Student: The target is the NifU C-terminal domain-containing protein of the NIF FeS cluster assembly system, from Burkholderiaceae.

Target sequence: MSAQLDDFRRALTPTREGLEAAGFDFEVSEVEGRMKLKVIAGAGACEDCLVPKSLFRDMAVAEIREAGLPERDFDIVYPVDGRRS

Starting nanobody, numbered sequentially: QVQLQESGGGLVQAGGSLRLSCAASGRTDSSFFMGWFRQAPGKEREFVATVLWSSGSTVYADFVKGRFTLSRDNAKNMVYLQMNSLKPEDTAVYYCGAKDRFINPYSAGHYDYWGQGTQVTVSS

A model of the two together, with the target as the first chain:
Amino acid sequence: MSAQLDDFRRALTPTREGLEAAGFDFEVSEVEGRMKLKVIAGAGACEDCLVPKSLFRDMAVAEIREAGLPERDFDIVYPVDGRRS
Amino acid sequence: QVQLQESGGGLVQAGGSLRLSCAASGRTDSSFFMGWFRQAPGKEREFVATVLWSSGSTVYADFVKGRFTLSRDNAKNMVYLQMNSLKPEDTAVYYCGAKDRFINPYSAGHYDYWGQGTQVTVSS
């Protein structure tokens, strides 16, 4: 399980690096059997600049497929998901 | 580094069609989005359409309303914008852009590379 999750982390390296270049950090975890892709805002990150979750999902699915990994459901969490104005 | 070259602009009557091409060269595997913006005289560069390079997913500005279609050819590193039902208000310089950052693709300020632009003029 943890080794399998690390495979997904490696496959998602281009997304992580692209987010880090924009001031975000990116965590991959597993909660109750579901993979969770969490975007974390660094100091000064433009939270409103994040791509819509649908595009994030398309990128992640493409990277997982390119790595030859099995398709797997996941949740995407943005910094603003717990805070609505 | 990515180099972009647009082609396919020209003069066309209202209701006509044009197909714009953008040839990309260099490190295109580092770009997340490639797409089209346009700029009319005295106006800011306006989002038209973009494609998420890895998946082929496309996003269009609301004013497009199905009139323009974006496509890509991964093997040739080409992006195409098929423009149908053209209107005089579509007159602008059309720019191909690419971005290395995985952030929203709607703002011209977020794009890292641009071509020189190709003029599209739609006469009434």

Tutor: All structures and binding effects here are computed rather than measured, so they may be mistaken.

Student: The binder's S55, in CDR2, rests against target D58. Would S55Y be predicted to mature affinity?

Tutor: No, predicted affinity erodes. The mutant has no reliable pose; perhaps tyrosine is too bulky beside that helix.

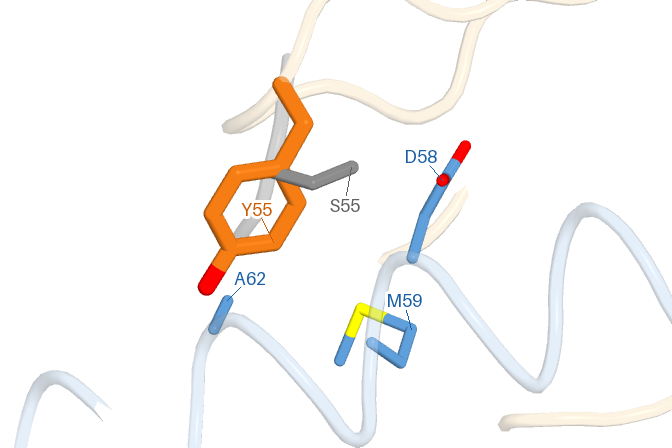
S55Y near target D58, M59 and A62, with the old side chain gray, the new one orange and target residues blue. These views use one predicted model apiece and draw its polar contacts as dashes; only those that persist from model to model count as bonds in the text.

Student: In CDR3, F102 nestles among target T15, G18, L19, V51, F56 and M59. Does F102M lose or gain affinity?

Tutor: It is predicted to lose affinity, and its placement is uncertain. Flexible methionine probably fills this largely hydrophobic pocket less well than a flat ring.

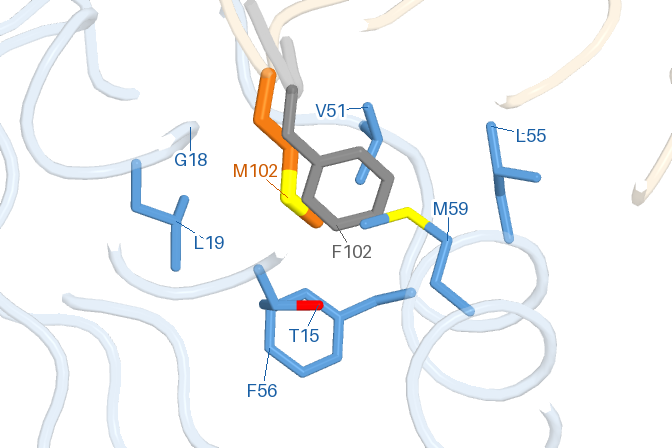
F102M among target T15, L19, V51, F56 and M59.

Student: F33, in CDR1, touches target V51 and L55. If we make F33W, do we lose affinity?

Tutor: Yes, predicted affinity falls. No dependable pose emerges, but the larger ring may crowd those side chains.

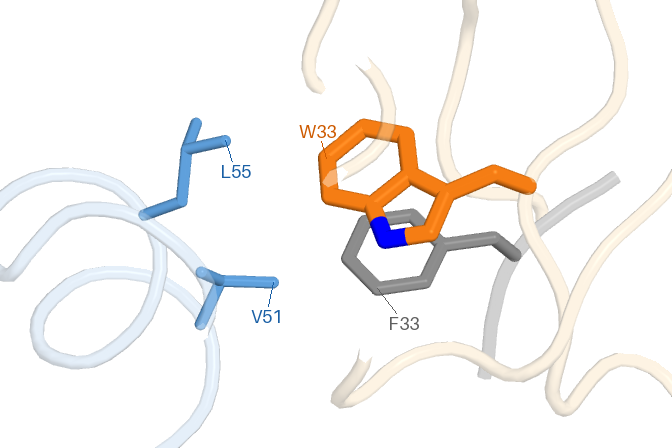
F33W beside target V51 and L55.

Student: S107, in CDR3, has no consistent contact with the target. Does S107R hurt or help?

Tutor: It helps predicted binding and becomes the reference, the design we build on. R107 only grazes target D48. Opposite charges may attract, though so faint a contact explains little.

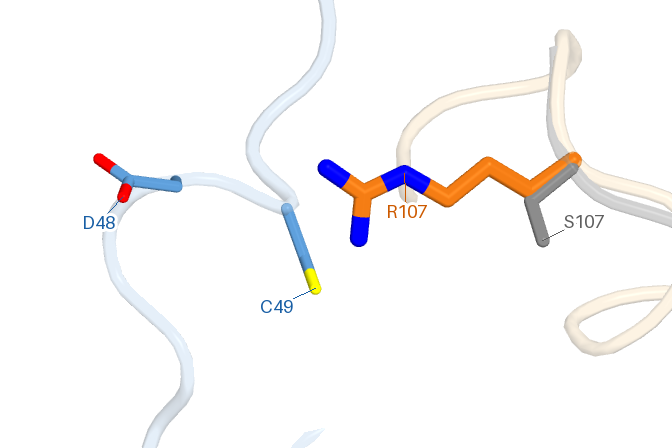
S107R near target D48 and C49.

Student: Is S55R, replacing the serine against target D58, a stronger binder than the reference?

Tutor: No, it is predicted to be far weaker, with no settled pose. Arginine could pair with aspartate in principle, but as with tyrosine, size may be the obstacle.

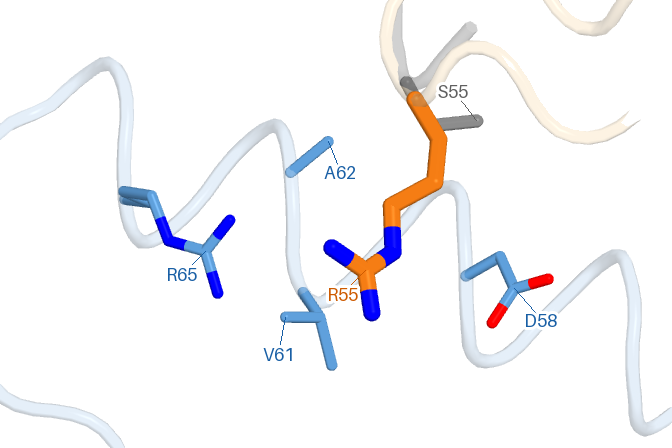
S55R near target D58, A62 and R65.

Student: One mutant combines L52M, F102W and I103A. L52, in CDR2, touches target D58 and M59, F102 fills the pocket, and I103 meets target C49. Would dropping it mean missing a better binder?

Tutor: No, drop it; predicted binding declines. Tryptophan might overfill the pocket and alanine give up packing, but the pose is unclear and the effects can't be separated.

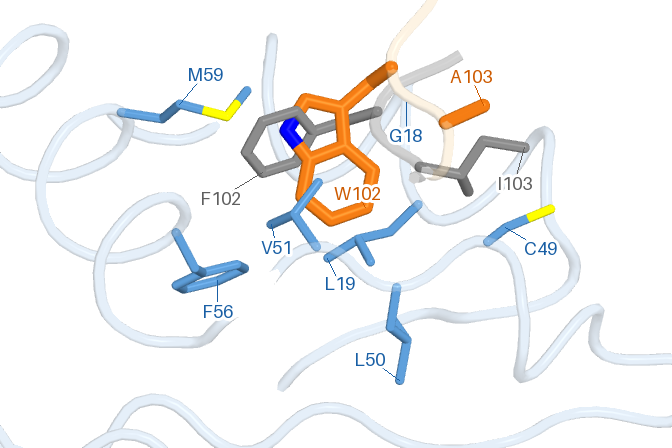
F102W and I103A near target L19, C49, V51 and F56.

Student: F32, in CDR1, lies against target P14, G18 and M59. Would F32I mature affinity?

Tutor: No, predicted affinity erodes sharply, and no trustworthy pose remains. In this setting, the ring may cover helical surface that isoleucine can't reach.

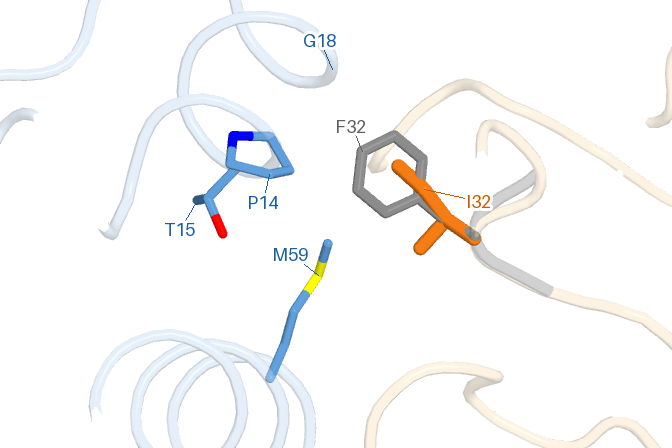
F32I beside target P14, G18 and M59.

Student: Y106, in CDR3, sits against target P52. Does Y106W lose or gain affinity?

Tutor: Neither, by prediction, so we keep tyrosine. W106 still meets P52, suggesting that either ring suits the proline. Elsewhere, binder S57 loses its packing with target D58, and binder P105 with target L55.

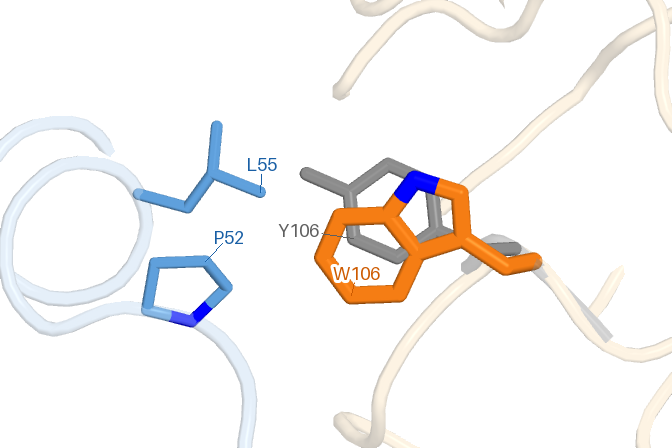
Y106W beside target P52 and L55.

Student: If we make F102P, replacing the ring in the pocket around target L19 and F56, do we lose affinity?

Tutor: Yes, predicted affinity falls, and the pose is doubtful. Proline probably leaves the pocket underfilled and may distort the loop.

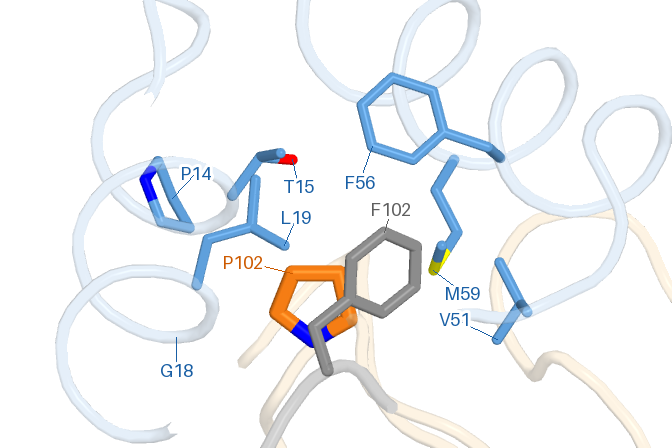
F102P among target G18, L19, V51, F56 and M59.

Student: S54, in CDR2, touches target M59. Does S54E hurt or help?

Tutor: It helps predicted binding, so E54 joins R107 in the reference. E54 still meets M59 but lies near the like charge of target E66, while binder L52 loses contact with target D58. These contacts don't explain the gain, though a longer side chain might lie better against M59.

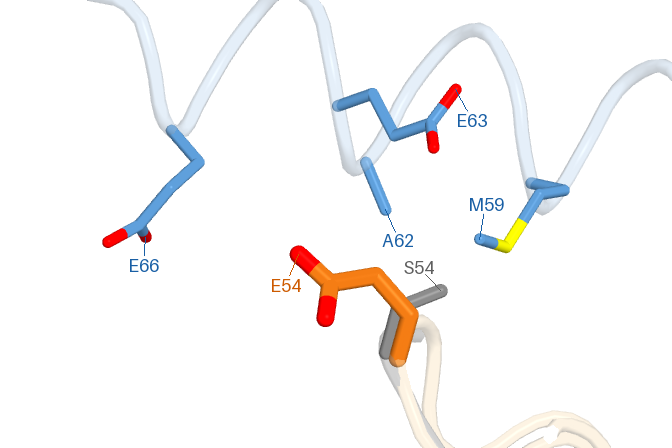
S54E near target M59, E63 and E66.

Student: L52 now touches target L55 and M59, and R101, in CDR3, touches target A21 and A22. F102 adds a backbone hydrogen bond with target G18 to its pocket contacts. Is the L52F, R101F, F102M mutant stronger than the reference?

Tutor: No, it is predicted to be far weaker and can't be placed reliably. F102M was unfavorable alone, but the others may contribute.

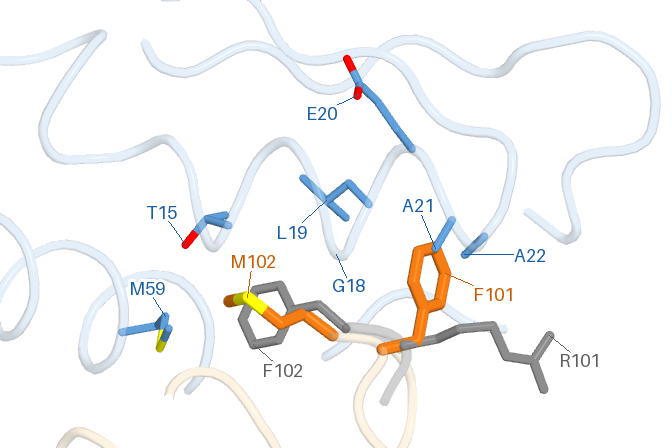
F102M and R101F, overlaid on the earlier design's pose, near target L19, A21, A22 and M59.

Student: F32 still touches target P14, G18 and M59. Would I miss a better binder by skipping F32I on this reference?

Tutor: No, predicted binding declines. I32 merely brushes M59. Binder R101 also loses target A21, and binder F102 loses both its packing and its hydrogen bond with target G18. The ring may help seat CDR3 here.

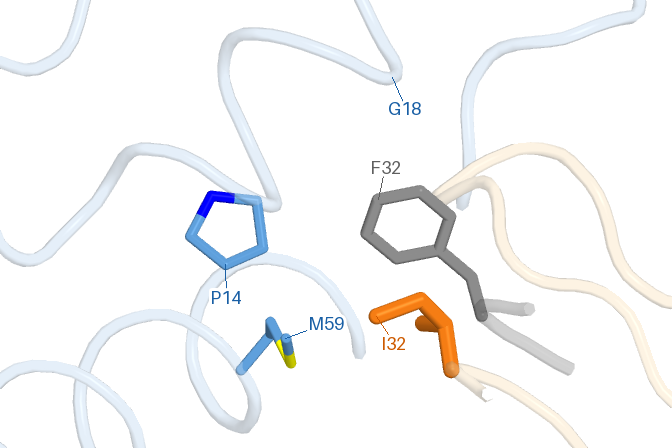
F32I near target P14, G18 and M59.

Student: Would S55F, at the serine touching target D58, mature affinity?

Tutor: No, predicted affinity erodes severely, leaving no credible pose. Tyrosine, arginine and phenylalanine all fare poorly, which suggests limited room.

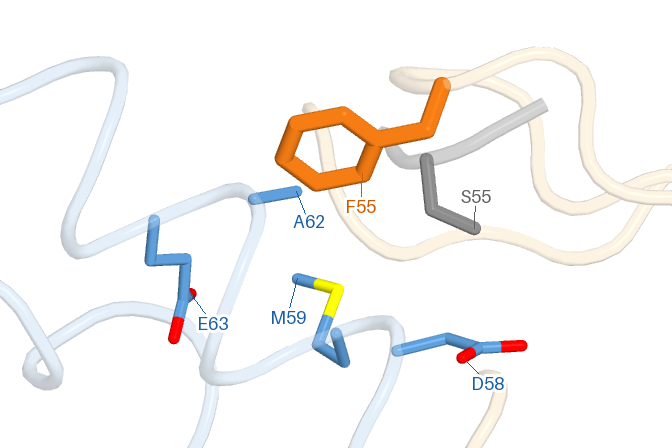
S55F, overlaid on the earlier design's pose, near target D58, M59 and A62.

Student: And F102I, replacing the pocket residue that hydrogen-bonds with target G18: loss or gain?

Tutor: A large predicted loss, with the pose unresolved. Methionine and isoleucine are both hydrophobic, so the pocket apparently needs phenylalanine's shape as well.

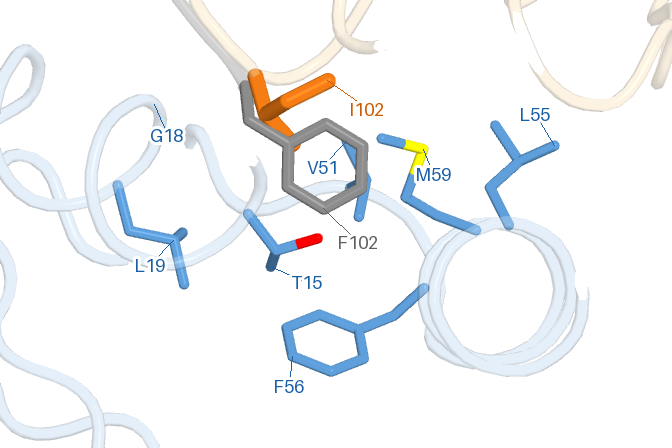
F102I, overlaid on the earlier design's pose, among target L19, V51, F56 and M59.

Student: S55 touches target D58, and R101 target A21 and A22. N104, in CDR3, hydrogen-bonds to the backbone of target D48 and C49, and rests on C49. If we combine S55R, R101N and N104Y, do we lose affinity?

Tutor: Yes, predicted affinity falls steeply, and the pose is unreliable. S55R was very unfavorable alone, so this reveals little about the other substitutions.

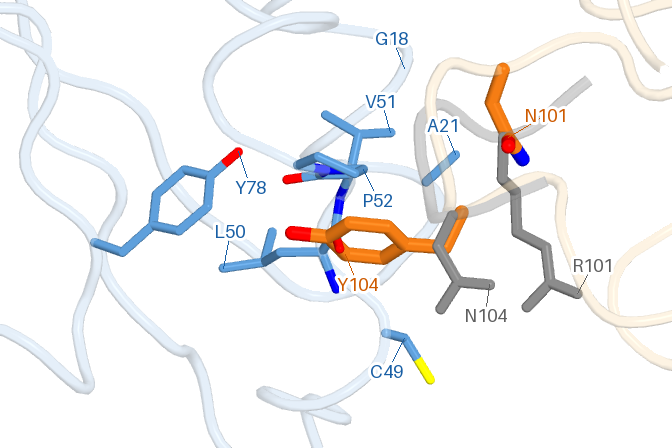
N104Y and R101N, overlaid on the earlier design's pose, near target A21, C49 and V51.

Student: Does R101E, reversing the charge against target A21 and A22, hurt or help?

Tutor: Neither, by prediction, so arginine stays. E101 touches the same alanines. They are uncharged, so the side chain's carbon stretch probably matters more than its tip.

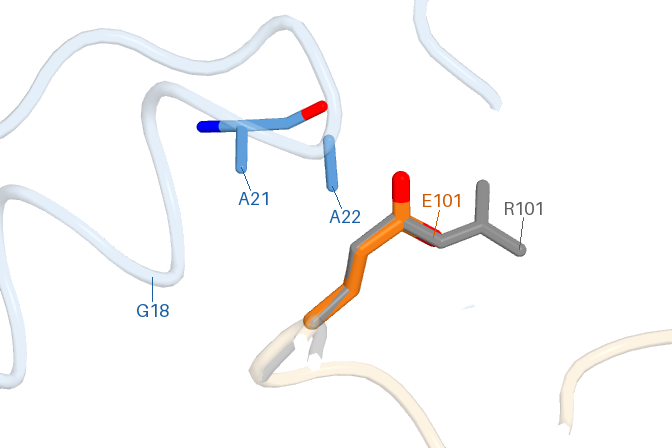
R101E beside target G18, A21 and A22.

Student: Is N104V, replacing the asparagine bonded to the backbone of target D48 and C49, stronger than the reference?

Tutor: No, it is predicted to be much weaker, with no convincing pose. Valine, like tyrosine, lacks the side-chain amide that probably anchors CDR3 there.

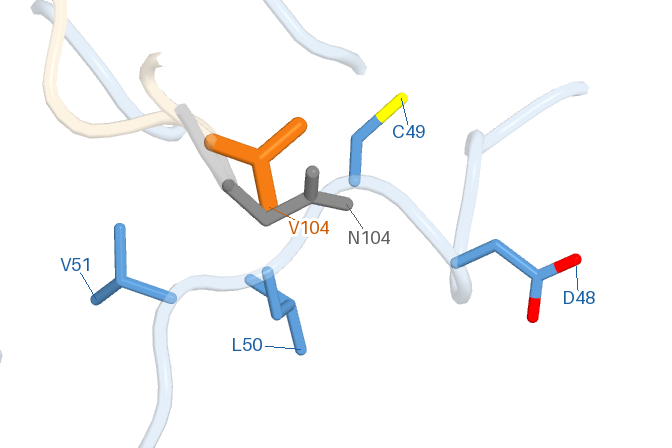
N104V near target D48, C49 and V51.

Student: L52 lies against target L55 and M59. I'm tempted to drop L52V. Would I miss a better binder?

Tutor: No, predicted binding declines greatly, and the placement is ambiguous. Valine may be too short to span that patch.

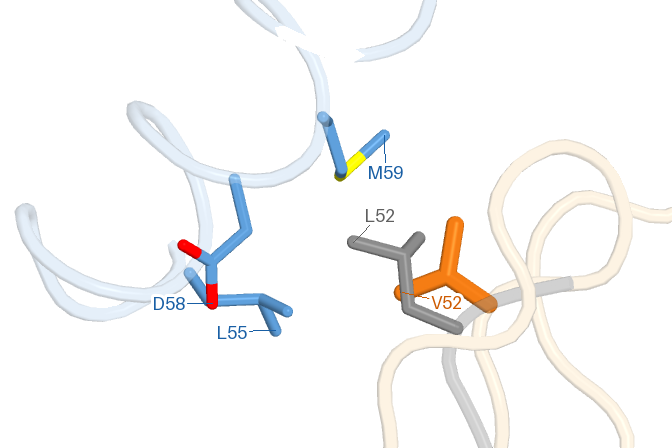
L52V near target L55, D58 and M59.

Student: F32 touches target P14, G18 and M59, E54 touches target M59 near E66, and Y106 meets target P52. Would F32I, E54R and Y106W together mature affinity?

Tutor: Yes, predicted affinity rises greatly, and all are carried forward. I32 skims P14 and M59, and W106 keeps P52. R54 lies against P14 and M59 and forms a salt bridge with E66.

Swapping repulsion for attraction is a plausible cause, and R54 may cover surface the F32 ring vacates. Alone, F32I was unfavorable and Y106W neutral, but E54R was never isolated, so the credit belongs to the combination.

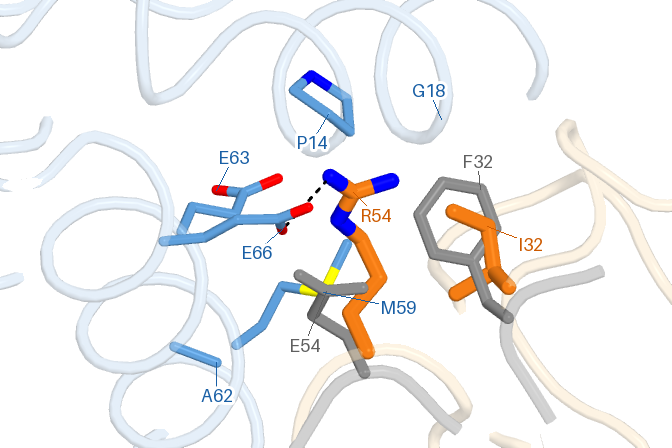
E54R and F32I near target P14, M59 and E66.

Student: Which design is best overall?

Tutor: That last mutant, which differs from the start by F32I, S54R, Y106W and S107R. Its predicted binding is far better, and its modelled interface is confident.

Final sequence: QVQLQESGGGLVQAGGSLRLSCAASGRTDSSIFMGWFRQAPGKEREFVATVLWRSGSTVYADFVKGRFTLSRDNAKNMVYLQMNSLKPEDTAVYYCGAKDRFINPWRAGHYDYWGQGTQVTVSS

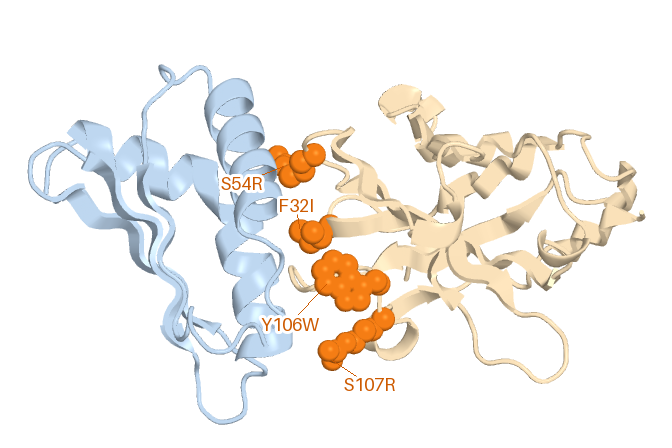
The final complex, with the target pale blue, the binder pale orange and side chains that differ from the start as orange spheres.

Student: What does this target want from a binder?

Tutor: The predictions favor phenylalanine at 102 for the pocket around target L19, V51, F56 and M59, and asparagine at 104 for the backbone at target C49, where binder I103 and H110 also rest. Binder F33, L52 and V59 cover target L55 and its surroundings, while small, polar S55 and S57 meet target D58.

Position 54 appears to suit a long side chain, with arginine reaching target E66 in the best design. Arginine is also favored at 107, for unclear reasons. Tyrosine or tryptophan serves at 106, and 101 tolerates either charge.

The predictions argue against bulk at 55, enlarging F33, shortening L52, and replacing F102 or N104. They favor isoleucine over phenylalanine at 32 only alongside R54 and W106.